Mutational trials on a nanobody against an AcrIIA9 family protein

Target, a Cas9 inhibitor of the AcrIIA9 family from Lachnospiraceae: MFDLFGEMTAEEINKTAEGLKNEGDTENVYALAKENGISKEFVEMYLQGDIPALCDAMTAAVGKLDVEMGEKDVKAYSRKIPAEPIVEYLKQKAMEDEAVAVKIREKGKSLAGCLKHVESEARKKVSREKPYLADAVVYRMARDYYMKEAVK

Starting nanobody (VHH): QVQLVESGGGLVQAGDSLRLSCAASGRTFSKYLMGWFRQALGKEREFVAVIGMTGRITYYTDSVKGRFTISRDNAKNTVYLQMNSLKPEDTAVYYCARARGYGPLSVSDELLYDYWGQGTQVTVSS

Predicted structure:
Amino acid sequence: MFDLFGEMTAEEINKTAEGLKNEGDTENVYALAKENGISKEFVEMYLQGDIPALCDAMTAAVGKLDVEMGEKDVKAYSRKIPAEPIVEYLKQKAMEDEAVAVKIREKGKSLAGCLKHVESEARKKVSREKPYLADAVVYRMARDYYMKEAVK
Amino acid sequence: QVQLVESGGGLVQAGDSLRLSCAASGRTFSKYLMGWFRQALGKEREFVAVIGMTGRITYYTDSVKGRFTISRDNAKNTVYLQMNSLKPEDTAVYYCARARGYGPLSVSDELLYDYWGQGTQVTVSS
């Protein structure tokens, strides 16, 4: 995943797009956009000057989640923990709070990593006496994965 | 907080034209994409058109291409929908919407839009 350009923040996506655009390399602006979940409509707007950048922080997070939903590891976790409701929650939070959006694009963070974290934390909290978790607890675990500090 | 107020709806005959207006409050209107959606009775709201920040780039749903034109006047904080050759199937409440951003979401995805007008009714009789 992210094989052509690597993992990128929204700022890095936009800086790369600016460089490619200034060189007239529109083919690679489209390739950059596709790798990051950015639609052709927005590429056209960007190239024509009708938006100032290829993406913003909040929508860039949504694009990463959409691209990651197609990963083999994410699909494998769907039998244990349905990814779609968690992704819907994360998209909503990213569109509400730029700090969340920035963390979703932080290098080293991934949806697969998020799902593994949720599975691990869920195993710690379930027991014979409490064999289930409320949806809100699961969603908090997912958010906490992204929001935690990288080093402690 | 942003307010969006639509006007220009009404009852017309098939083949007629109408021009919808959407006035936006605030000083940052020119920094946002603007769109039109519509909702017919008993149906889900659907995308009609979107316009870029300077008005250069527009997109339309297929059923209105060639008949509807979205435009904007950034000095007046207003977006317009010129509707020509109206058909009974164009009957709906028309909503103006402001996009919260740009990039990965489809221009037709309602999650892209954070503020909505109250709507204006357009009724096209045969």
């Amino acid at each position: 995943m992210f094989d052509l350009f690597g993992e990128m923040t929204a700022e890095e996506i936009n800086k790369t797009a600016e460089g490619l655009k200034n060189e007239g390399d529109t083919e690679n602006v489209y390739a950059l956009a596709k790798e990051n979940g950015i639609s052709k409509e927005f590429v056209e707007m960007y190239l024509q000057g009708d938006i100032p950048a290829l993406c913003d922080a909040m929508t860039a997070a949504v694009g990463k989640l959409d691209v990651e939903m197609g990963e083999k590891d994410v699909k494998a976790y769907s039998r244990k923990i349905p990814a779609e409701p968690i992704v819907e929650y994360l998209k909503q939070k990213a569109m509400e709070d730029e700090a969340v959006a920035v963390k979703i694009r932080e290098k080293g963070k991934s949806l697969a990593g998020c799902l593994k974290h949720v599975e691990s934390e869920a195993r710690k909290k379930v027991s014979r006496e409490k064999p289930y978790l409320a949806d809100a607890v699961v969603y908090r675990m997912a958010r906490d994965y992204y929001m935690k500090e990288a080093v402690k | 907080q942003v307010q969006l107020v639509e006007s220009g709806g009404g009852l017309v005959q098939a083949g007629d034209s109408l021009r919808l207006s959407c006035a936006a409050s605030g000083r940052t209107f020119s920094k946002y994409l603007m769109g039109w959606f519509r909702q017919a009775l008993g149906k889900e709201r659907e995308f009609v058109a979107v316009i870029g920040m300077t008005g250069r780039i527009t997109y339309y749903t297929d059923s209105v291409k060639g008949r509807f034109t979205i435009s904007r006047d950034n000095a007046k904080n207003t977006v317009y929908l010129q509707m020509n050759s109206l058909k009974p199937e164009d009957t709906a409440v028309y909503y103006c919407a402001r996009a919260r951003g740009y990039g990965p979401l489809s221009v037709s995805d309602e999650l892209l839009y954070d503020y909505w007008g109250q709507g204006t009714q357009v009724t096209v009789s045969s």

The site spans a target helix bearing Glu41, Phe42, Glu44 and Met45, the loop from Gly49 to Asp56, and further helical surface at Thr59, Val62 and Met95. The nanobody's CDR2 loop sits around target Asp50, while CDR3 reaches from target Phe42 to Met95. Numbering is sequential along each chain, with no antibody scheme, and every mutation is in the binder. All structures and binding effects here are computed predictions, not measurements.

Trial 1. The mutation p.Gly52Arg replaces a CDR2 glycine that only grazes target Met45 and Asp50. The way I see it, this is a large loss for predicted binding. The variant cannot be placed reliably on the target, so its contacts are unknown. I infer that a long arginine has too little room where CDR2 lies against the surface. The starting design stays.

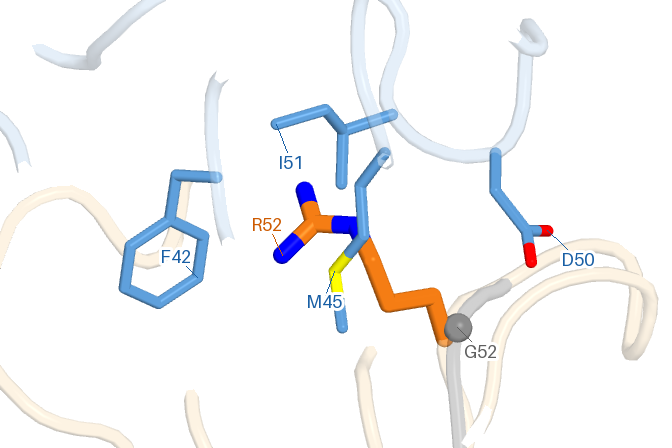
Binder p.Gly52Arg overlaid on the earlier design's pose, with the old residue in gray, the new side chain in orange and target Phe42, Met45, Asp50 and Ile51 in blue. The close-ups each come from a single predicted structure, whose polar contacts are dashed; the text counts only contacts that most of the models share.

Trial 2. This trial pairs p.Ile57Leu in CDR2 with p.Leu105Phe in CDR3. Ile57 rests against target Glu44, Met45, Gln48 and Asp50, with a backbone hydrogen bond to Asp50; Leu105 touches target Val62 and Met95. In the presence of both, predicted binding appears greatly diminished. No trustworthy pose emerges. Both mutations keep hydrophobic character, so altered shape may be the problem, though either could be responsible. Neither is kept.

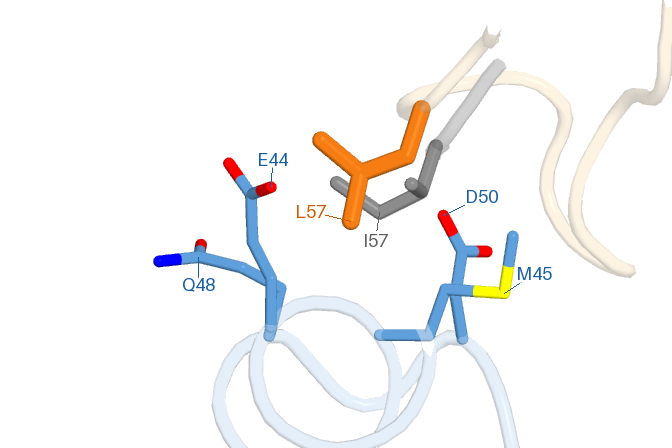
Binder p.Ile57Leu with target Glu44, Met45, Gln48 and Asp50.

Trial 3. With p.Tyr59His, the change falls on a CDR2 tyrosine that lies against target Glu41 and Met45 and hydrogen-bonds to Glu44. Scored the variant; predicted verdict inconsequential. His59 retains only the contact with target Glu41. A smaller polar ring apparently suffices, which suggests that the hydrogen bond adds little. The starting design stays, with Tyr59.

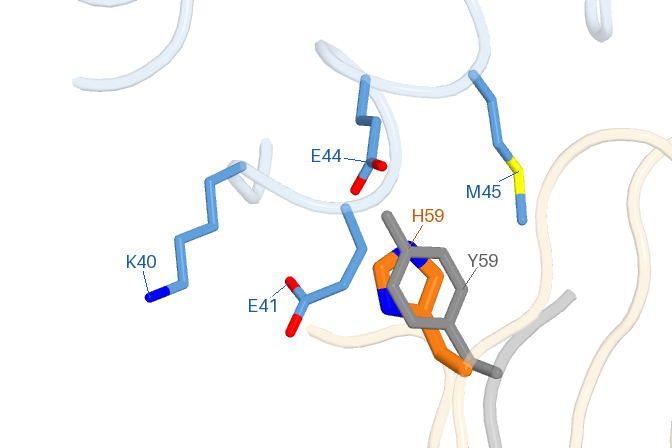
Binder p.Tyr59His with target Lys40, Glu41, Glu44 and Met45.

Trial 4. CDR3 receives p.Gly103Leu, p.Leu111Ile and p.Leu112Asp. Gly103 skims target Ile38, Ser39, Phe42, Leu54, Cys55 and Thr59; Leu111 meets target Lys91 and Met95, and Leu112 meets target Phe42. I read the set as a large loss for predicted binding. The complex is too uncertain to show contacts. Leucine at 103 may crowd a tight space, and aspartate is a poor partner for a phenyl ring, but the effects cannot be separated. All are dropped.

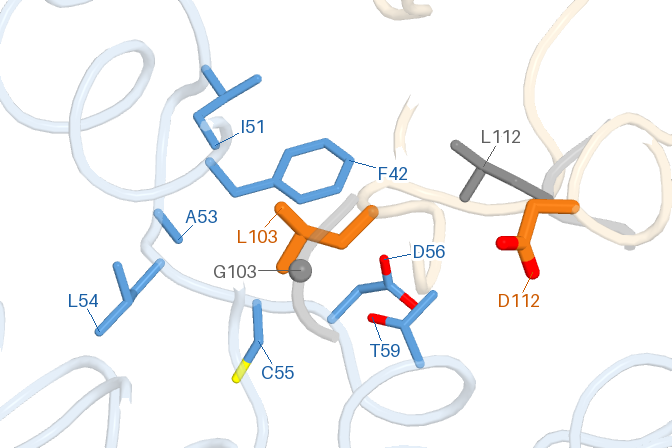
Binder p.Gly103Leu and p.Leu112Asp overlaid on the earlier design's pose, with target Phe42, Ile51, Ala53 to Asp56 and Thr59.

Trial 5. Here p.Leu33Ile in CDR1 joins p.Tyr102Asn and p.Gly103Arg in CDR3. Leu33 contacts target Phe42, Met45 and Ile51. Tyr102, next to the lightly touching Gly103, covers target Phe42 and Ile51 through Asp56, and its backbone hydrogen-bonds to target Asp56 and Thr59. With these mutations present, modelled binding appears sharply diminished. No dependable placement is found. Removal of the broad ring and added bulk at 103 are both plausible causes. The starting design remains the best so far.

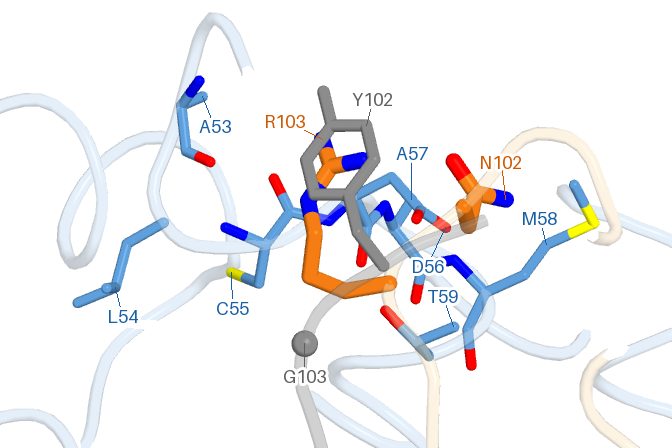
Binder p.Tyr102Asn and p.Gly103Arg overlaid on the earlier design's pose, with target Ala53 through Thr59.

Trial 6. The mutations are p.Thr54Arg in CDR2 and p.Leu105Gly in CDR3. Thr54 hydrogen-bonds to target Asp50 through both backbone and side chain, while Leu105 leans on target Val62 and Met95. Scored the variant; predicted verdict beneficial. Arg54 keeps the backbone bond alone. Gly105 gives up hydrophobic contact, but its backbone now bonds to target Gly37 and Ser39. Binder Arg56 takes over from Ile57 in packing against target Asp50, and binder Leu33 leaves target Phe42. Glycine may let the loop approach more closely, or arginine may suit the acidic surroundings. Both mutations enter the best design so far.

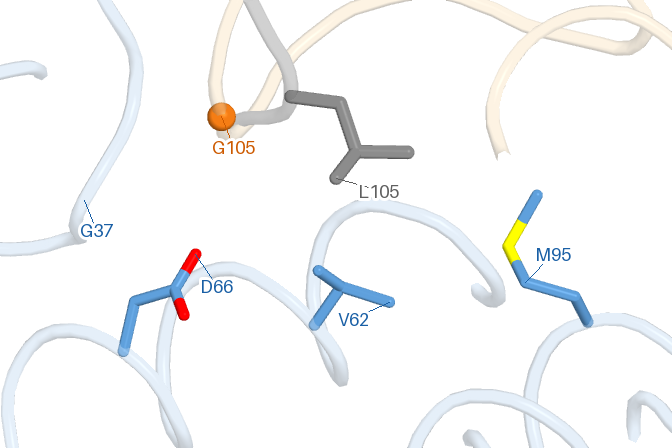
Binder p.Leu105Gly with target Gly37, Val62, Asp66 and Met95.

Trial 7. This trial combines p.Tyr59Ile and p.Gly103Met. Tyr59 engages target Glu41, Glu44 and Met45, and Gly103 brushes the surface around target Phe42. The way I see it, the pair is a large loss for computed binding. Ile59 reaches only target Glu41. Met103 settles against target Phe42, while binder Tyr102 loses target Phe42 and Leu54, and binder Arg100 stops packing against target Met95. Methionine may be displacing its neighbor, although the change at 59 could share the blame. Neither is kept.

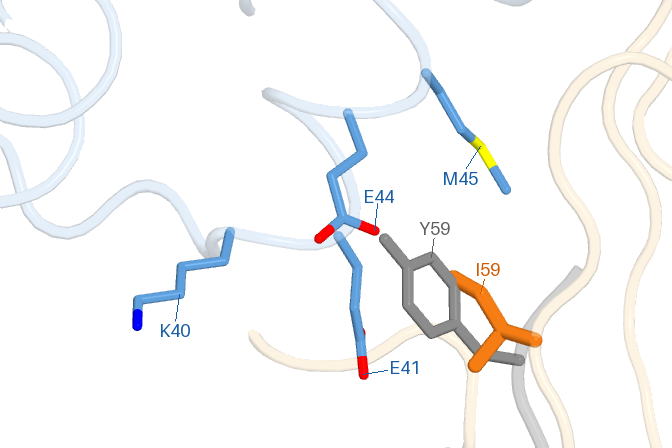
Binder p.Tyr59Ile with target Lys40, Glu41, Glu44 and Met45.

Trial 8. The variant carries p.Met53His, p.Tyr59Asp and p.Gly103Trp. In CDR2, Met53 pairs backbones with target Asp50 and rests on target Ile51 and Pro52; Tyr59 and Gly103 sit as before. In their presence, predicted binding appears severely diminished. The pose is too doubtful to interpret. Chemically, Asp59 would face the like charges of target Glu41 and Glu44, His53 is more polar than methionine, and Trp103 needs far more room than glycine. The trial 6 design stays.

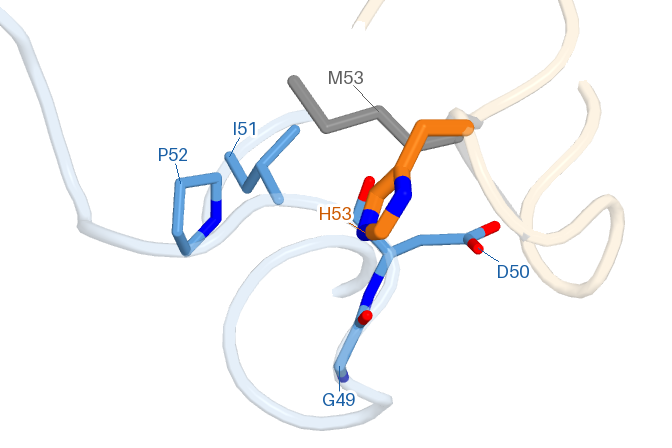
Binder p.Met53His overlaid on the earlier design's pose, with target Gly49, Asp50, Ile51 and Pro52.

Trial 9. The single mutation p.Pro104Ala replaces a CDR3 proline lying against target Thr59, Ala60, Val62 and Gly63. Scored the variant; computed verdict beneficial. The Ala104 backbone hydrogen-bonds to both backbone and side chain of target Ser39, and the residue touches target Phe42 and Thr59. Binder Leu33 also regains target Phe42. Proline restricts the backbone and has no amide hydrogen to donate, so its removal probably frees the loop to pair with the target. Ala104 joins Arg54 and Gly105 in the best design so far.

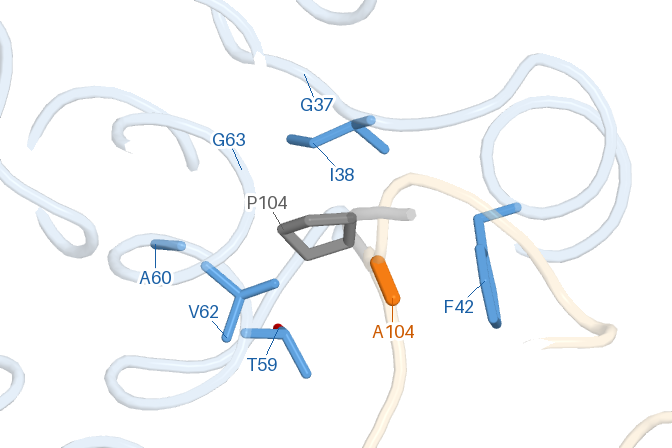
Binder p.Pro104Ala with target Gly37, Ile38, Phe42, Thr59, Ala60, Val62 and Gly63.

Trial 10. The mutation p.Gly52Asn puts a modest polar side chain on the glycine lightly touching target Met45 and Asp50. To my eye, it is a large loss for predicted binding. Asn52 contacts target Met45 and hydrogen-bonds to target Asp50, which also gains a salt bridge from binder Arg54. However, binder Met53 loses its backbone pairing and packing with target Asp50, and binder Leu33 loses target Ile51. The added contacts seem not to repay a disturbed CDR2 fit. Gly52 stays.

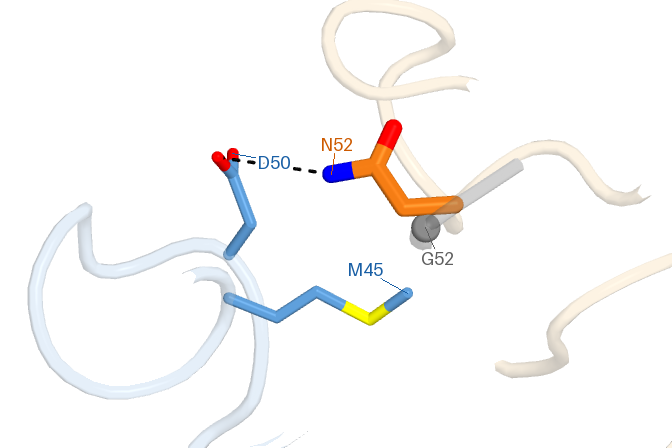
Binder p.Gly52Asn with target Met45 and Asp50.

Trial 11. Here p.Gly52Lys accompanies p.Tyr102Leu. Gly52 lies near target Met45 and Asp50, while Tyr102 spreads over target Phe42, Ile51, Pro52, Ala53, Cys55 and Asp56. With both present, modelled binding appears much diminished. No credible arrangement of the complex results. Crowding at 52 would fit the earlier trials, so this one says little about leucine at 102 alone. Both are dropped.

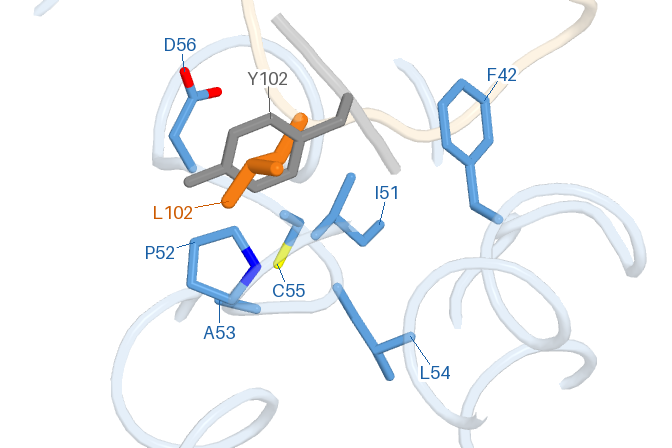
Binder p.Tyr102Leu with target Phe42 and Ile51 through Asp56.

Trial 12. CDR3 takes p.Tyr102Arg and p.Leu112Thr. Both original residues touch target Phe42, and Tyr102 also lines the target loop, with backbone bonds to target Asp56 and Thr59. Scored the variant; predicted verdict strongly detrimental. Arg102 still meets target Pro52, Ala53, Cys55 and Asp56, but loses Phe42, Ile51 and those bonds. Thr112 hardly reaches target Phe42. Binder Arg100 trades target Met95 for a salt bridge with target Asp56, and binder Gly103 gains backbone bonds. These polar gains probably cannot replace the lost hydrophobic cover. The trial 9 design stays.

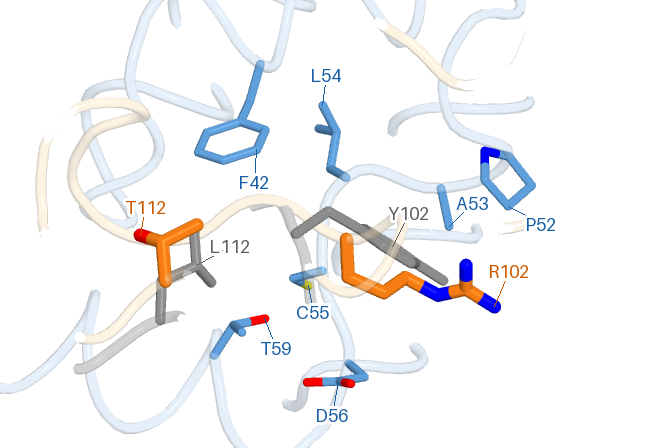
Binder p.Tyr102Arg and p.Leu112Thr with target Phe42, Pro52 through Asp56 and Thr59.

Trial 13. On its own, p.Tyr102Lys replaces the same ring between target Phe42 and the Ile51 to Asp56 stretch. The way I see it, this is a large loss for predicted binding. Lys102 retains only target Pro52 and Cys55, without the backbone bonds, and binder Gly55 loses its bond to target Asp50. A thin, charged chain apparently cannot fill the space of a flat aromatic ring, even with an aspartate nearby. Tyr102 stays.

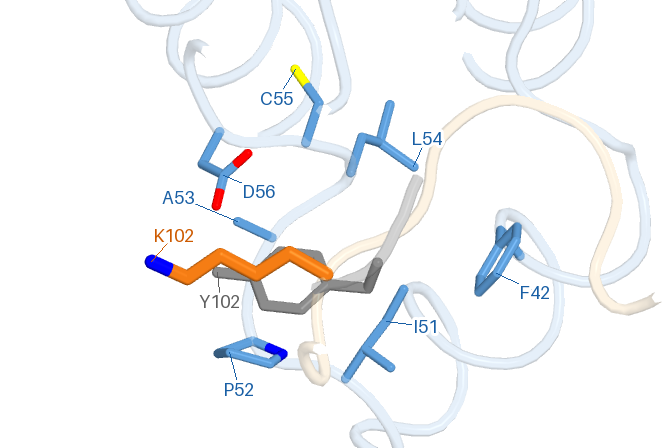
Binder p.Tyr102Lys with target Phe42 and Ile51 through Asp56.

Trial 14. The mutations are p.Arg56Ala in CDR2 and p.Ala104Gly and p.Gly105Leu in CDR3. Arg56 bonds to the backbone of target Gln48 and engages target Asp50; Ala104 contacts target Ser39, Phe42 and Thr59; Gly105 pairs backbones with target Gly37. In their presence, predicted binding appears enhanced. Ala56 preserves the backbone bond to target Asp50, and binder Arg54 now bonds to the backbone of target Gly49. Gly104 bonds to target Thr59, and the restored Leu105 again covers target Val62 and Met95, though binder Leu112 loses target Phe42. A flexible residue at 104 may let backbone bonding and leucine packing coexist, but no mutation is isolated. All three enter the best design so far.

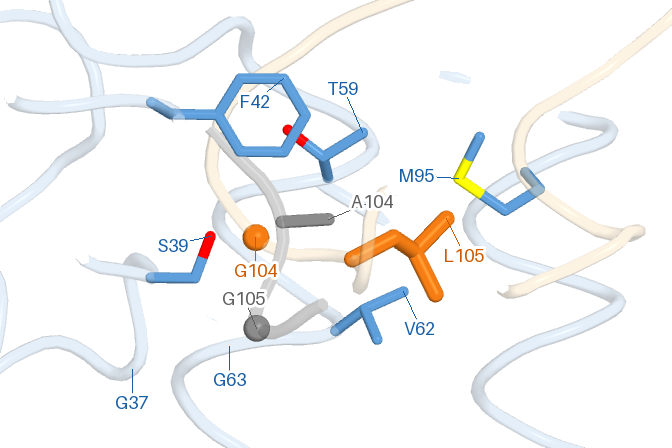
Binder p.Ala104Gly and p.Gly105Leu with target Gly37, Ser39, Phe42, Thr59, Val62, Gly63 and Met95.

Trial 15. This trial combines p.Tyr59Asn, p.Gly101Ser and p.Leu105Met. Tyr59 meets target Glu41, Glu44 and Met45, Gly101 in CDR3 grazes target Asp56 and Thr59, and Leu105 sits on target Val62 and Met95. Scored the variant; predicted verdict detrimental. Asn59 keeps only target Glu41, while Met105 keeps leucine's partners. Ser101 hydrogen-bonds to target Asp56, but binder Tyr102 loses its backbone bonds to that residue and its contact with target Leu54. Serine may compete with its neighbor, and losing the ring at 59 may also cost something. None is kept.

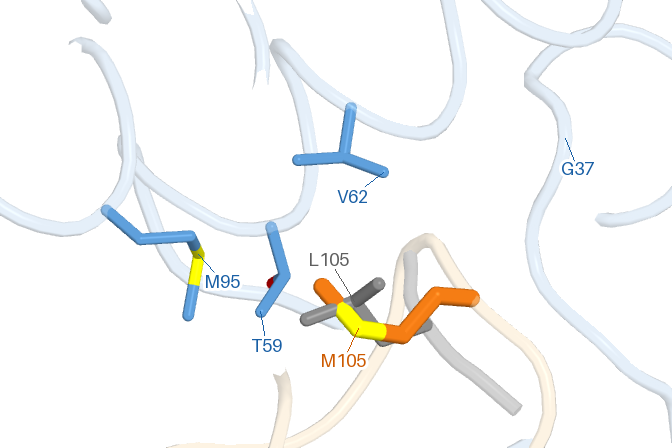
Binder p.Leu105Met with target Gly37, Thr59, Val62 and Met95.

The best design overall comes from trial 14. It differs from the start by p.Thr54Arg, p.Arg56Ala and p.Pro104Gly, is predicted to bind far better, and has a confidently modelled interface.

Final nanobody: QVQLVESGGGLVQAGDSLRLSCAASGRTFSKYLMGWFRQALGKEREFVAVIGMRGAITYYTDSVKGRFTISRDNAKNTVYLQMNSLKPEDTAVYYCARARGYGGLSVSDELLYDYWGQGTQVTVSS

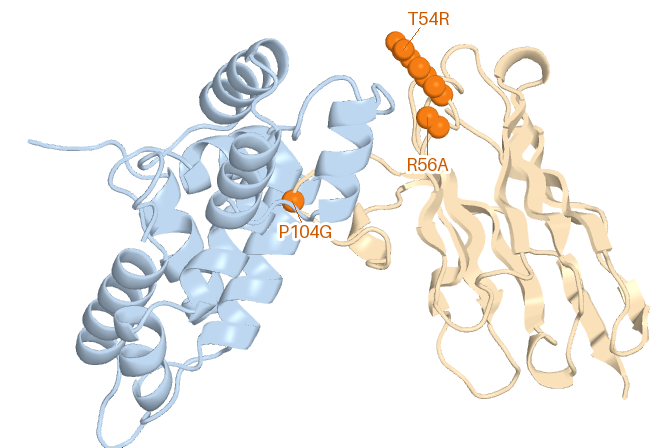
The whole final complex, with the target in pale blue, the binder in pale orange and side chains that differ from the start as orange spheres.

For this target, the predictions favor a binder that surrounds target Asp50 with backbone hydrogen bonds from CDR2 positions 53 to 57, with glycine at 52. Arg54 and Ala56 fit that arrangement, though neither is tested alone. Hydrophobic binder residues Leu33, Met53, Ile57 and Val107 cover target Phe42, Met45, Ile51 and Pro52, and either tyrosine or histidine serves at binder position 59.

In CDR3, they favor the aromatic Tyr102 along the target loop, followed by glycine at 103 and a small residue, alanine or glycine, at 104, so that the backbone can reach target Ser39 and Thr59. Binder Arg100, Leu105 and Leu111 gather around target Met95, although glycine at 105 offers an alternative through backbone bonds. The predictions disfavor side chains at 52 and lysine at 102. On the weaker evidence of combined mutations, they also disfavor other nonaromatic residues at 102, bulk at 103 and polar residues at 112. An extra hydrogen bond or salt bridge is not expected to help if it unseats the existing fit.